# Fitting two helices to the ICEBs1 excisionase

How do you cover a greasy surface that has charges in and around it? This site on the bacterial ICEBs1 excisionase mixes leucine, methionine and phenylalanine with glutamate and arginine. A binder has to bury the nonpolar side chains without stranding the polar ones.

Here is the target: MSQEEFKAMMEDLVAQEEKCLGVGSEDFLRRHQEIMDLIGAAERAQEERRQKVERQFIGAKEVAEILGVSESKAYSVIRELNKELKERGFITVTGKVSRVFFQERVYGIKAV

And here is our starting binder, which meets it with two helices: SKEVKKIANILAQLISIADQAVALYKMVEASDSEFKDENLKIVKALIKSLHDNQSVALDILKAMGDNEKYKDLIKKAEASLEEQEKIQ

Here is the predicted structure of the unmutated complex.
Amino acid sequence: MSQEEFKAMMEDLVAQEEKCLGVGSEDFLRRHQEIMDLIGAAERAQEERRQKVERQFIGAKEVAEILGVSESKAYSVIRELNKELKERGFITVTGKVSRVFFQERVYGIKAV
Amino acid sequence: SKEVKKIANILAQLISIADQAVALYKMVEASDSEFKDENLKIVKALIKSLHDNQSVALDILKAMGDNEKYKDLIKKAEASLEEQEKIQ
């Protein structure tokens, strides 16, 4: 079950309970708000984790911007770098490459 | 009366919603989601709300209603609350 499916199911159940009890129950409104706050916190945590992963990897759009090439060419660069990583025994993700490895091979900079 | 029938309808709806929430809990519990622990807490919060509101509606029905007329609904409500308590 995806997180989007979970959120949709939770929102539906909360809405059903609210409709069932009617507007104006202070106790229900407070508990409803607590549940919505927890959903919001989970969404923020998910976004933070996704952004952390994105910072560790670089995709074709960013490679194209850095190198001044088309996205098609950027994908070719990523594919070649991942081919080398695979030959060294690393696990790779199609369409992205380690930011550290990209920096090493393109800029000649080693991470500290 | 009209009020008793309204409370009975509310209780029936809460039972249905609670059954769905319990099913969702079990689906999350069986999942390999990286957000499993957080999602379980969120569903538990909903189940606590449903349990509290269902308990109130049940108490009102028992106090105001003809318990013999609504005995099957009362039994369903008590069974539903019992399942929710296993999760909390």

Every structure and every verdict on binding comes from computation, with nothing measured. All changes are in the binder, and each mutant is built on the running best.

## Glu34Met + Leu50Ser

Make Glu34Met + Leu50Ser, and the binder is predicted to bind about as before. Loop residue 34 gives up its salt bridge to the target's Arg49, while Ser50, on the second helix, hardly reaches the target's Glu17, where leucine used to rest. Neither contact looks essential here. We keep the starting design.

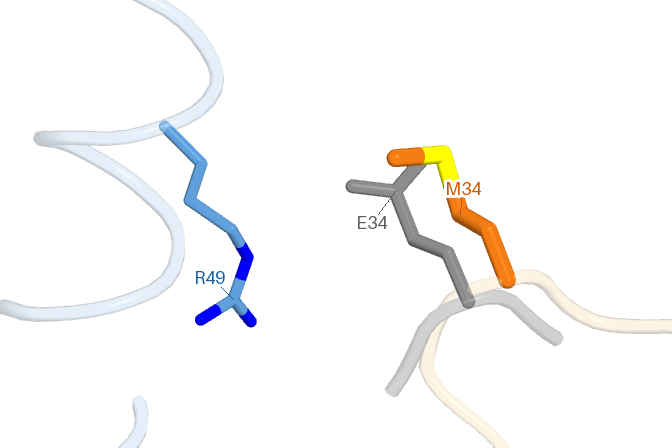
Glu34Met near the target's Arg49, with the old side chain gray, the new one orange and target residues blue. These views use one predicted model apiece and draw its polar contacts as dashes; some don't hold up in repeat predictions, and the text doesn't count them.

## Leu24Ile

The binder with Leu24Ile is a comparable predicted hit to the running best. On the first helix, leucine touches the target's Met1, Phe6, Met9 and Met10; isoleucine keeps Phe6 and Met9 and trades the others for Leu13. That looks like an even nonpolar exchange, and we leave it aside.

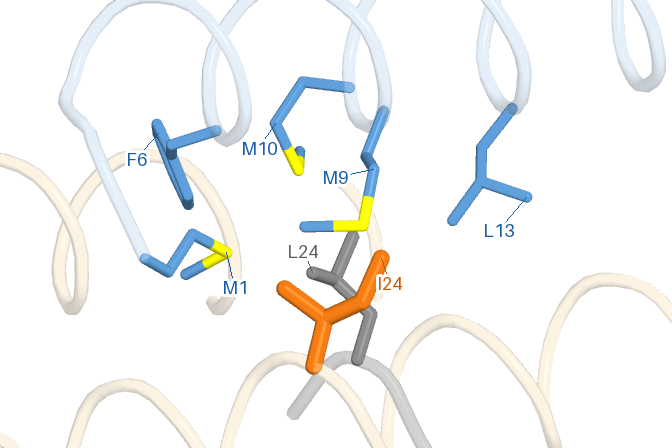
Leu24Ile with the target's Met1, Phe6, Met9, Met10 and Leu13.

## Leu14Phe + Gln20Tyr

The Leu14Phe + Gln20Tyr mutant is expected to bind more weakly than the running best. On the first helix, Leu14 ordinarily lies against the target's Cys20 and Leu21, and Gln20 against its Leu13. Two rings may be too bulky, but the mutant has no reliable modelled placement, so we cannot read its contacts.

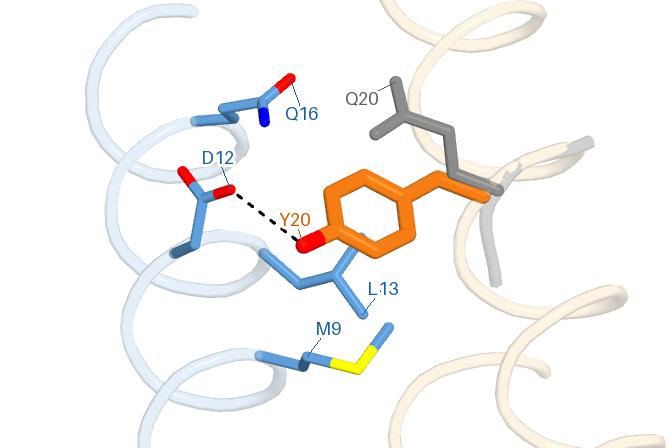
Gln20Tyr with the target's Met9, Asp12, Leu13 and Gln16.

## Val28Thr

Make Val28Thr, and predicted binding stays about the same. Threonine replaces a methyl with a hydroxyl and only grazes the target's Met1 and Phe6, which valine covers. This first-helix contact appears to contribute little. Valine stays.

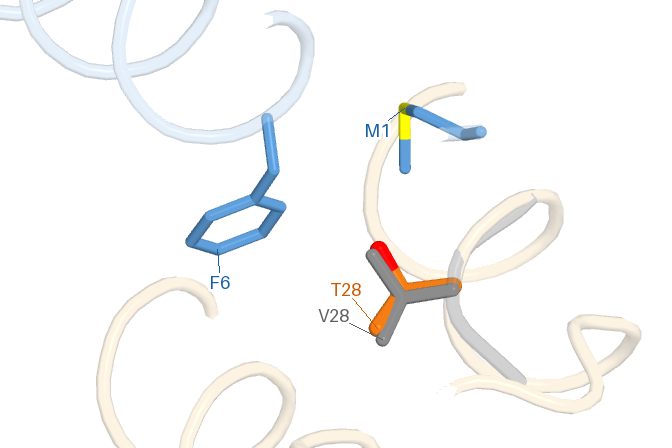
Val28Thr near the target's Met1 and Phe6, with the old binder laid onto the new pose.

## Leu24Ile + Ile60Lys

The binder with Leu24Ile + Ile60Lys is a stronger predicted hit than the running best. Ile24 again covers the target's Phe6, Met9 and Leu13. Since that change alone made little difference, we suspect Lys60, on the second helix, or the combination. Yet neither residue at position 60 holds a steady target contact in these models, so the contacts leave the gain unexplained. We carry both changes forward.

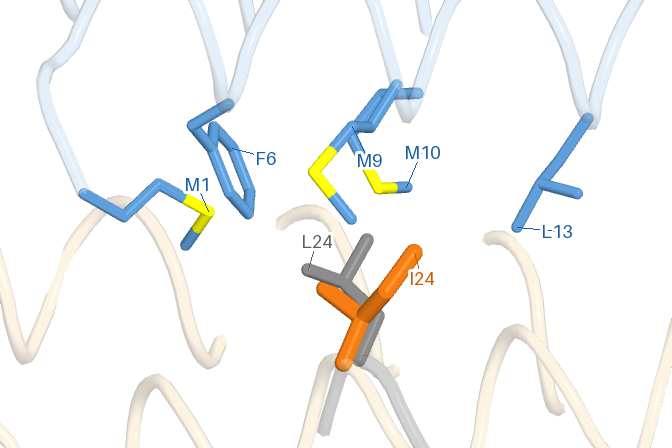
Leu24Ile with the target's Met1, Phe6, Met9, Met10 and Leu13.

## Ser49Asp

The Ser49Asp mutant is expected to bind more strongly than the running best. This second-helix serine hydrogen-bonds to the target's Glu17. Aspartate instead forms a salt bridge with the target's Arg31 and touches its Ile35, which apparently outweighs bringing a negative charge close to Glu17. The binder's Ile10 also reaches the target's Phe28. We keep Asp49.

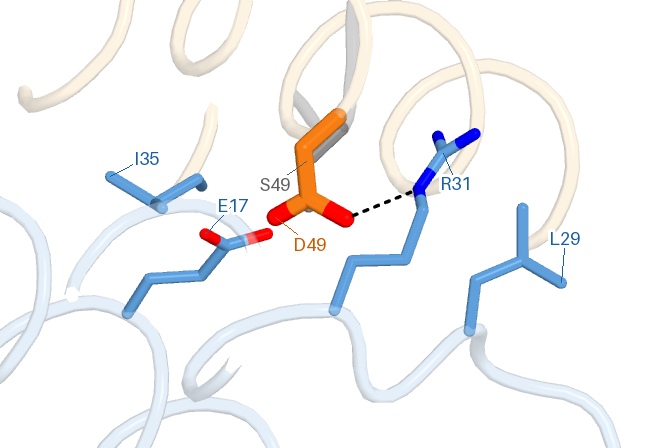
Ser49Asp among the target's Glu17, Leu29, Arg31 and Ile35.

## Phe35Asp + Asp49Ser

Make Phe35Asp + Asp49Ser, and the binder is predicted to bind more readily. Early in the second helix, Phe35 lies against the target's Gln3, Gln46 and Arg49, polar company for a ring. Aspartate keeps Gln3 and forms a salt bridge with Arg49. Meanwhile, the binder's Ser49 regains its hydrogen bond to the target's Glu17.

Notice that only Asp35 separates this mutant from the earlier Leu24Ile + Ile60Lys design, which it also outranks. So Asp35 helps, probably through charge pairing. This becomes the running best.

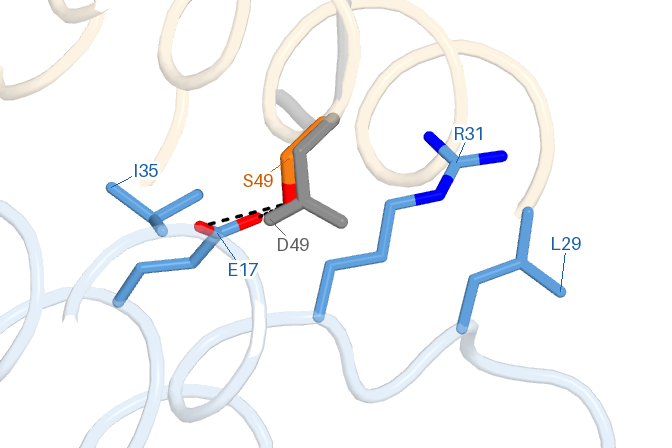
Asp49Ser among the target's Glu17, Leu29, Arg31 and Ile35.

## Asp52Trp + Lys60Asn

The binder with Asp52Trp + Lys60Asn is a far weaker predicted hit. In the running best, these second-helix residues grip a target loop: Asp52 pairs with its Arg31, and Lys60 now pairs with its Asp27. Tryptophan merely leans on Arg31, and asparagine has no steady partner. Losing two salt bridges plausibly explains the drop, though we cannot apportion it.

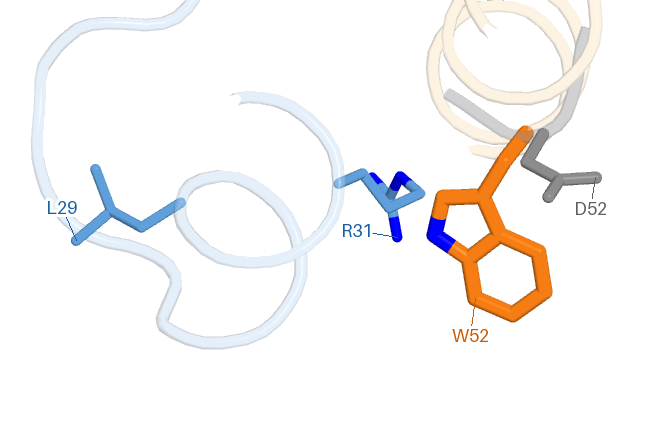
Asp52Trp beside the target's Leu29 and Arg31.

## Ile24Val + Asp35Gly

The Ile24Val + Asp35Gly mutant is expected to bind far more weakly. The shorter valine keeps the target's Phe6 but loses its Met9 and Met10. Glycine cannot form the salt bridge to the target's Arg49 and may also loosen the helix. Either change could be responsible.

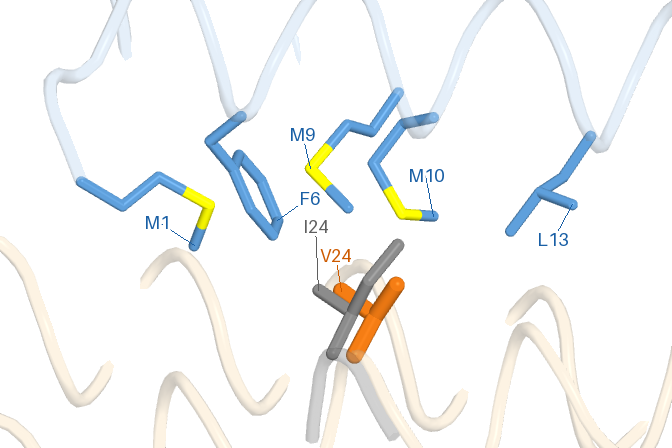
Ile24Val with the target's Met1, Phe6, Met9, Met10 and Leu13.

## Ile24Leu + Ile42Ala

Make Ile24Leu + Ile42Ala, and predicted binding falls sharply. Leu24 recovers its original contacts. On the second helix, Ile42 spans the target's Phe6, Met10, Leu38 and Ile39, whereas alanine reaches only Phe6. Leucine and isoleucine were comparable at position 24 earlier, so the likelier cause is the hollow left by alanine.

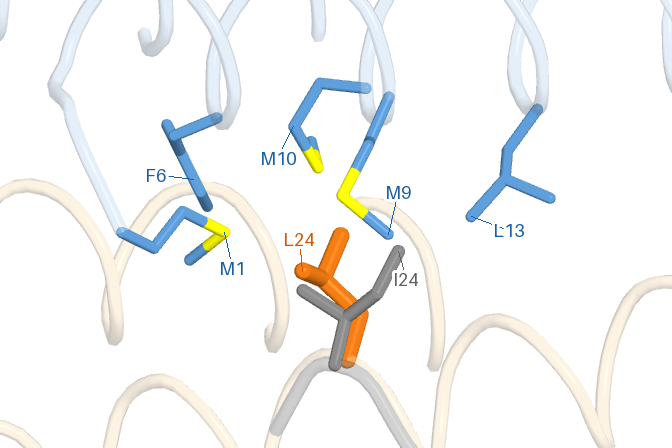
Ile24Leu with the target's Met1, Phe6, Met9, Met10 and Leu13.

## Leu14Trp

The binder with Leu14Trp is a far weaker predicted hit. Tryptophan still touches the target's Cys20 and Leu21, but look along the helix: the binder's Ile10, Ile17 and Ile24 lose the target's Phe28, Glu17 and Met10, respectively. The large ring probably pushes the helix out of its seat.

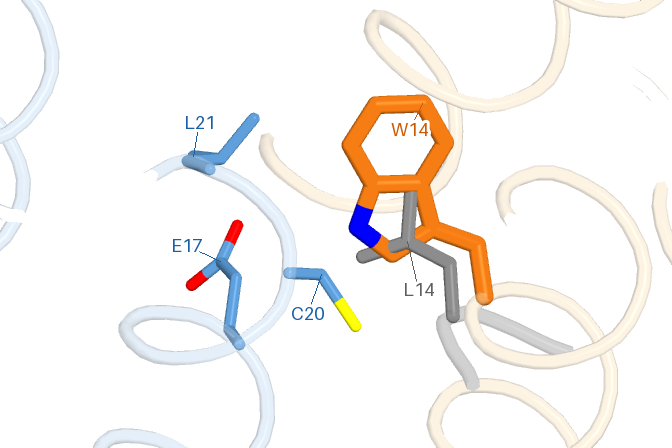
Leu14Trp against the target's Glu17, Cys20 and Leu21.

## Ile17Tyr + Asn53Tyr

The Ile17Tyr + Asn53Tyr mutant is expected to bind far more weakly. On the first helix, Tyr17 keeps isoleucine's contacts with the target's Leu13, Gln16 and Glu17, and adds Cys20. On the second, Tyr53 still touches the target's Leu21 and Phe28 but loses asparagine's hydrogen bonds to Glu17 and the Leu29 backbone. Crowding, lost bonds or both may be at work.

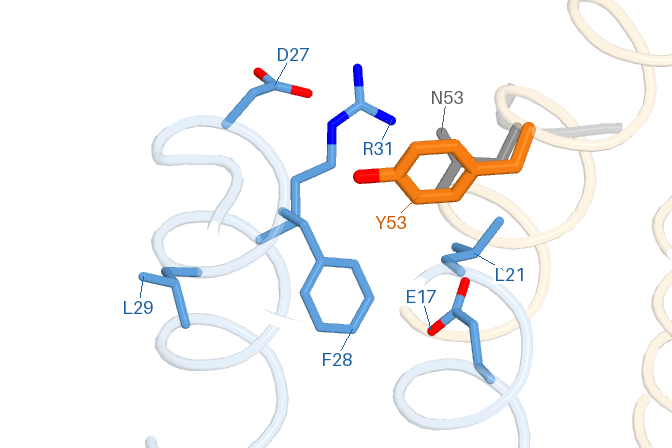
Asn53Tyr among the target's Glu17, Leu21, Asp27, Phe28, Leu29 and Arg31.

## Leu14Phe + Asn39Phe

Make Leu14Phe + Asn39Phe, and the binder is predicted to bind much less readily. Phe14 keeps the target's Cys20 but loses its Leu21. On the second helix, Phe39 touches the target's Ser2, Gln3 and Phe6 but cannot replace asparagine's hydrogen bond to Gln3. Neither change is isolated, although every mutant with a ring at position 14 has fared worse.

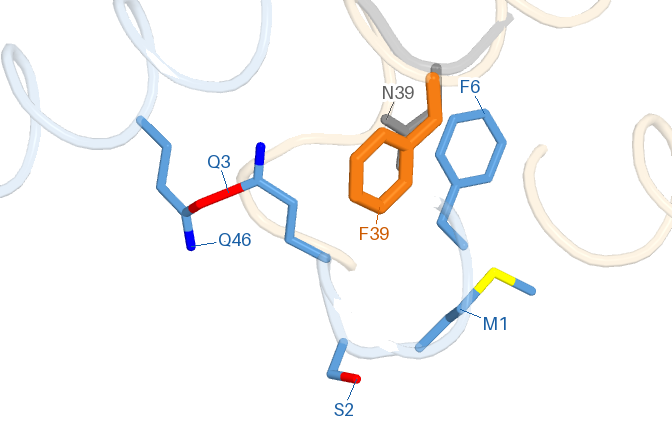
Asn39Phe near the target's Met1, Ser2, Gln3, Phe6 and Gln46.

## Ile17Thr

The binder with Ile17Thr is a far weaker predicted hit. Threonine keeps the target's Leu13 and gains a hydrogen bond to its Gln16, but no longer covers Glu17. The binder's Leu46 also loses the target's Met10 and Val14. A new hydrogen bond, it seems, does not repay the loss of isoleucine's nonpolar fit.

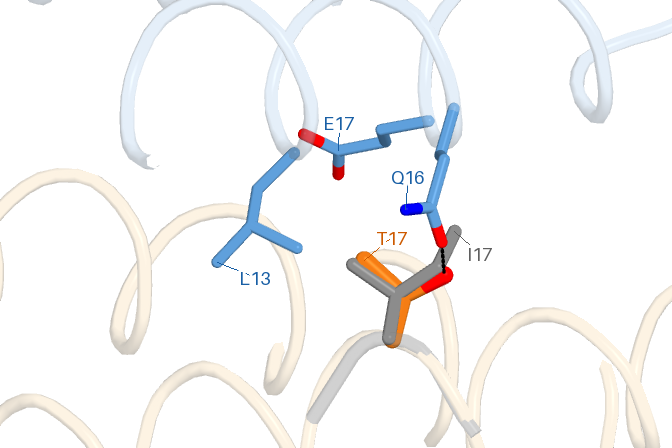
Ile17Thr beside the target's Leu13, Gln16 and Glu17.

## Glu38Asp + Leu50Ile

The Glu38Asp + Leu50Ile mutant is expected to bind far more weakly. On the second helix, Asp38 keeps glutamate's charge but, one carbon shorter, loses the salt bridge to the target's Arg49. Ile50 only brushes the target's Glu17. Serine was tolerated at position 50 in an earlier pair, so I suspect the lost reach at 38, though isoleucine's branching could matter too.

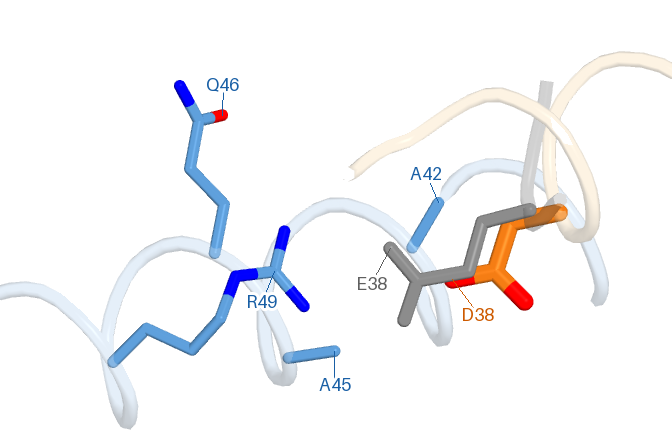
Glu38Asp near the target's Ala42, Ala45, Gln46 and Arg49.

## Ile42Leu + Asn53Glu

Make Ile42Leu + Asn53Glu, and predicted binding drops steeply. Leucine is isoleucine's size, yet keeps only Phe6 of the target's hydrophobic cluster. Glu53 loses both of asparagine's hydrogen bonds and brings an acid to a position that faced the target's Glu17. Shape or charge could each explain this.

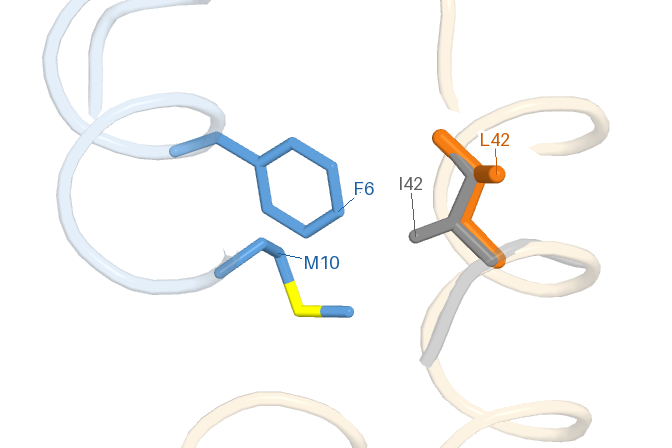
Ile42Leu near the target's Phe6 and Met10, with the old binder laid onto the new pose.

## Gln20Glu + Ile24Met

The binder with Gln20Glu + Ile24Met is a comparable predicted hit to the running best. Glu20 still rests on the target's Leu13, and flexible Met24 covers the target's Phe6, Met9 and Met10 as isoleucine does. With the packing preserved but no clear gain, we keep neither change.

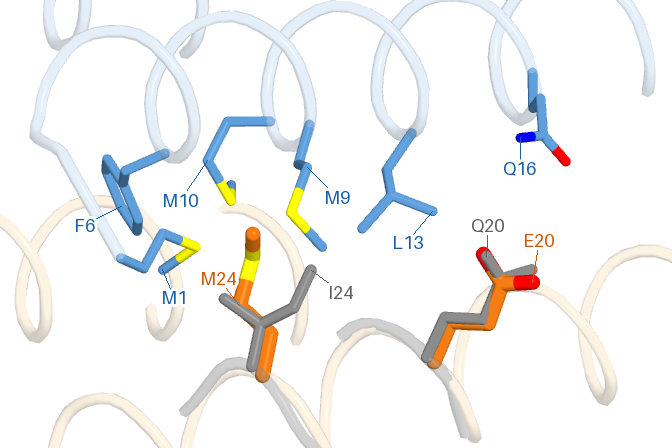
Gln20Glu + Ile24Met with the target's Met1, Phe6, Met9, Met10, Leu13 and Gln16.

## What this target wants

Our best design overall carries Leu24Ile + Phe35Asp + Ile60Lys. It has a confidently modelled interface and far better predicted binding than the start.

Its sequence is: SKEVKKIANILAQLISIADQAVAIYKMVEASDSEDKDENLKIVKALIKSLHDNQSVALDKLKAMGDNEKYKDLIKKAEASLEEQEKIQ

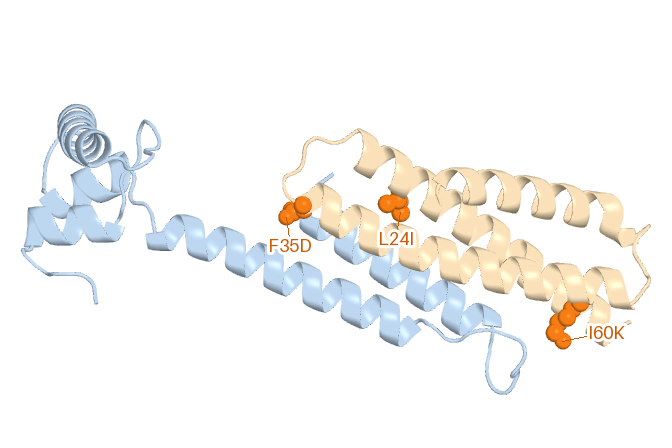
The final complex, with the target pale blue, the binder pale orange and side chains that differ from the start as orange spheres.

The predictions favor a closely fitted aliphatic core on the binder: Leu14 against the target's Cys20 and Leu21, Ile17 against its Leu13, and Ile42 and Leu46 around its Met10. Binder position 24 accepts isoleucine, leucine or methionine over the target's Phe6.

Around that core, they favor complementary charges. The binder's Asp35 and Glu38 meet the target's Arg49, its Asp52 meets Arg31, and its Lys60 meets Asp27. The binder's Asn39 and Asn53 add hydrogen bonds to the target's Gln3 and Glu17. Much of this evidence comes from paired changes, so individual contributions remain uncertain.

What should we avoid? The predictions argue against rings at binder position 14, threonine at 17 and, more tentatively, reshaping Ile42, replacing Asn53 or shortening the acids that reach the target's Arg49.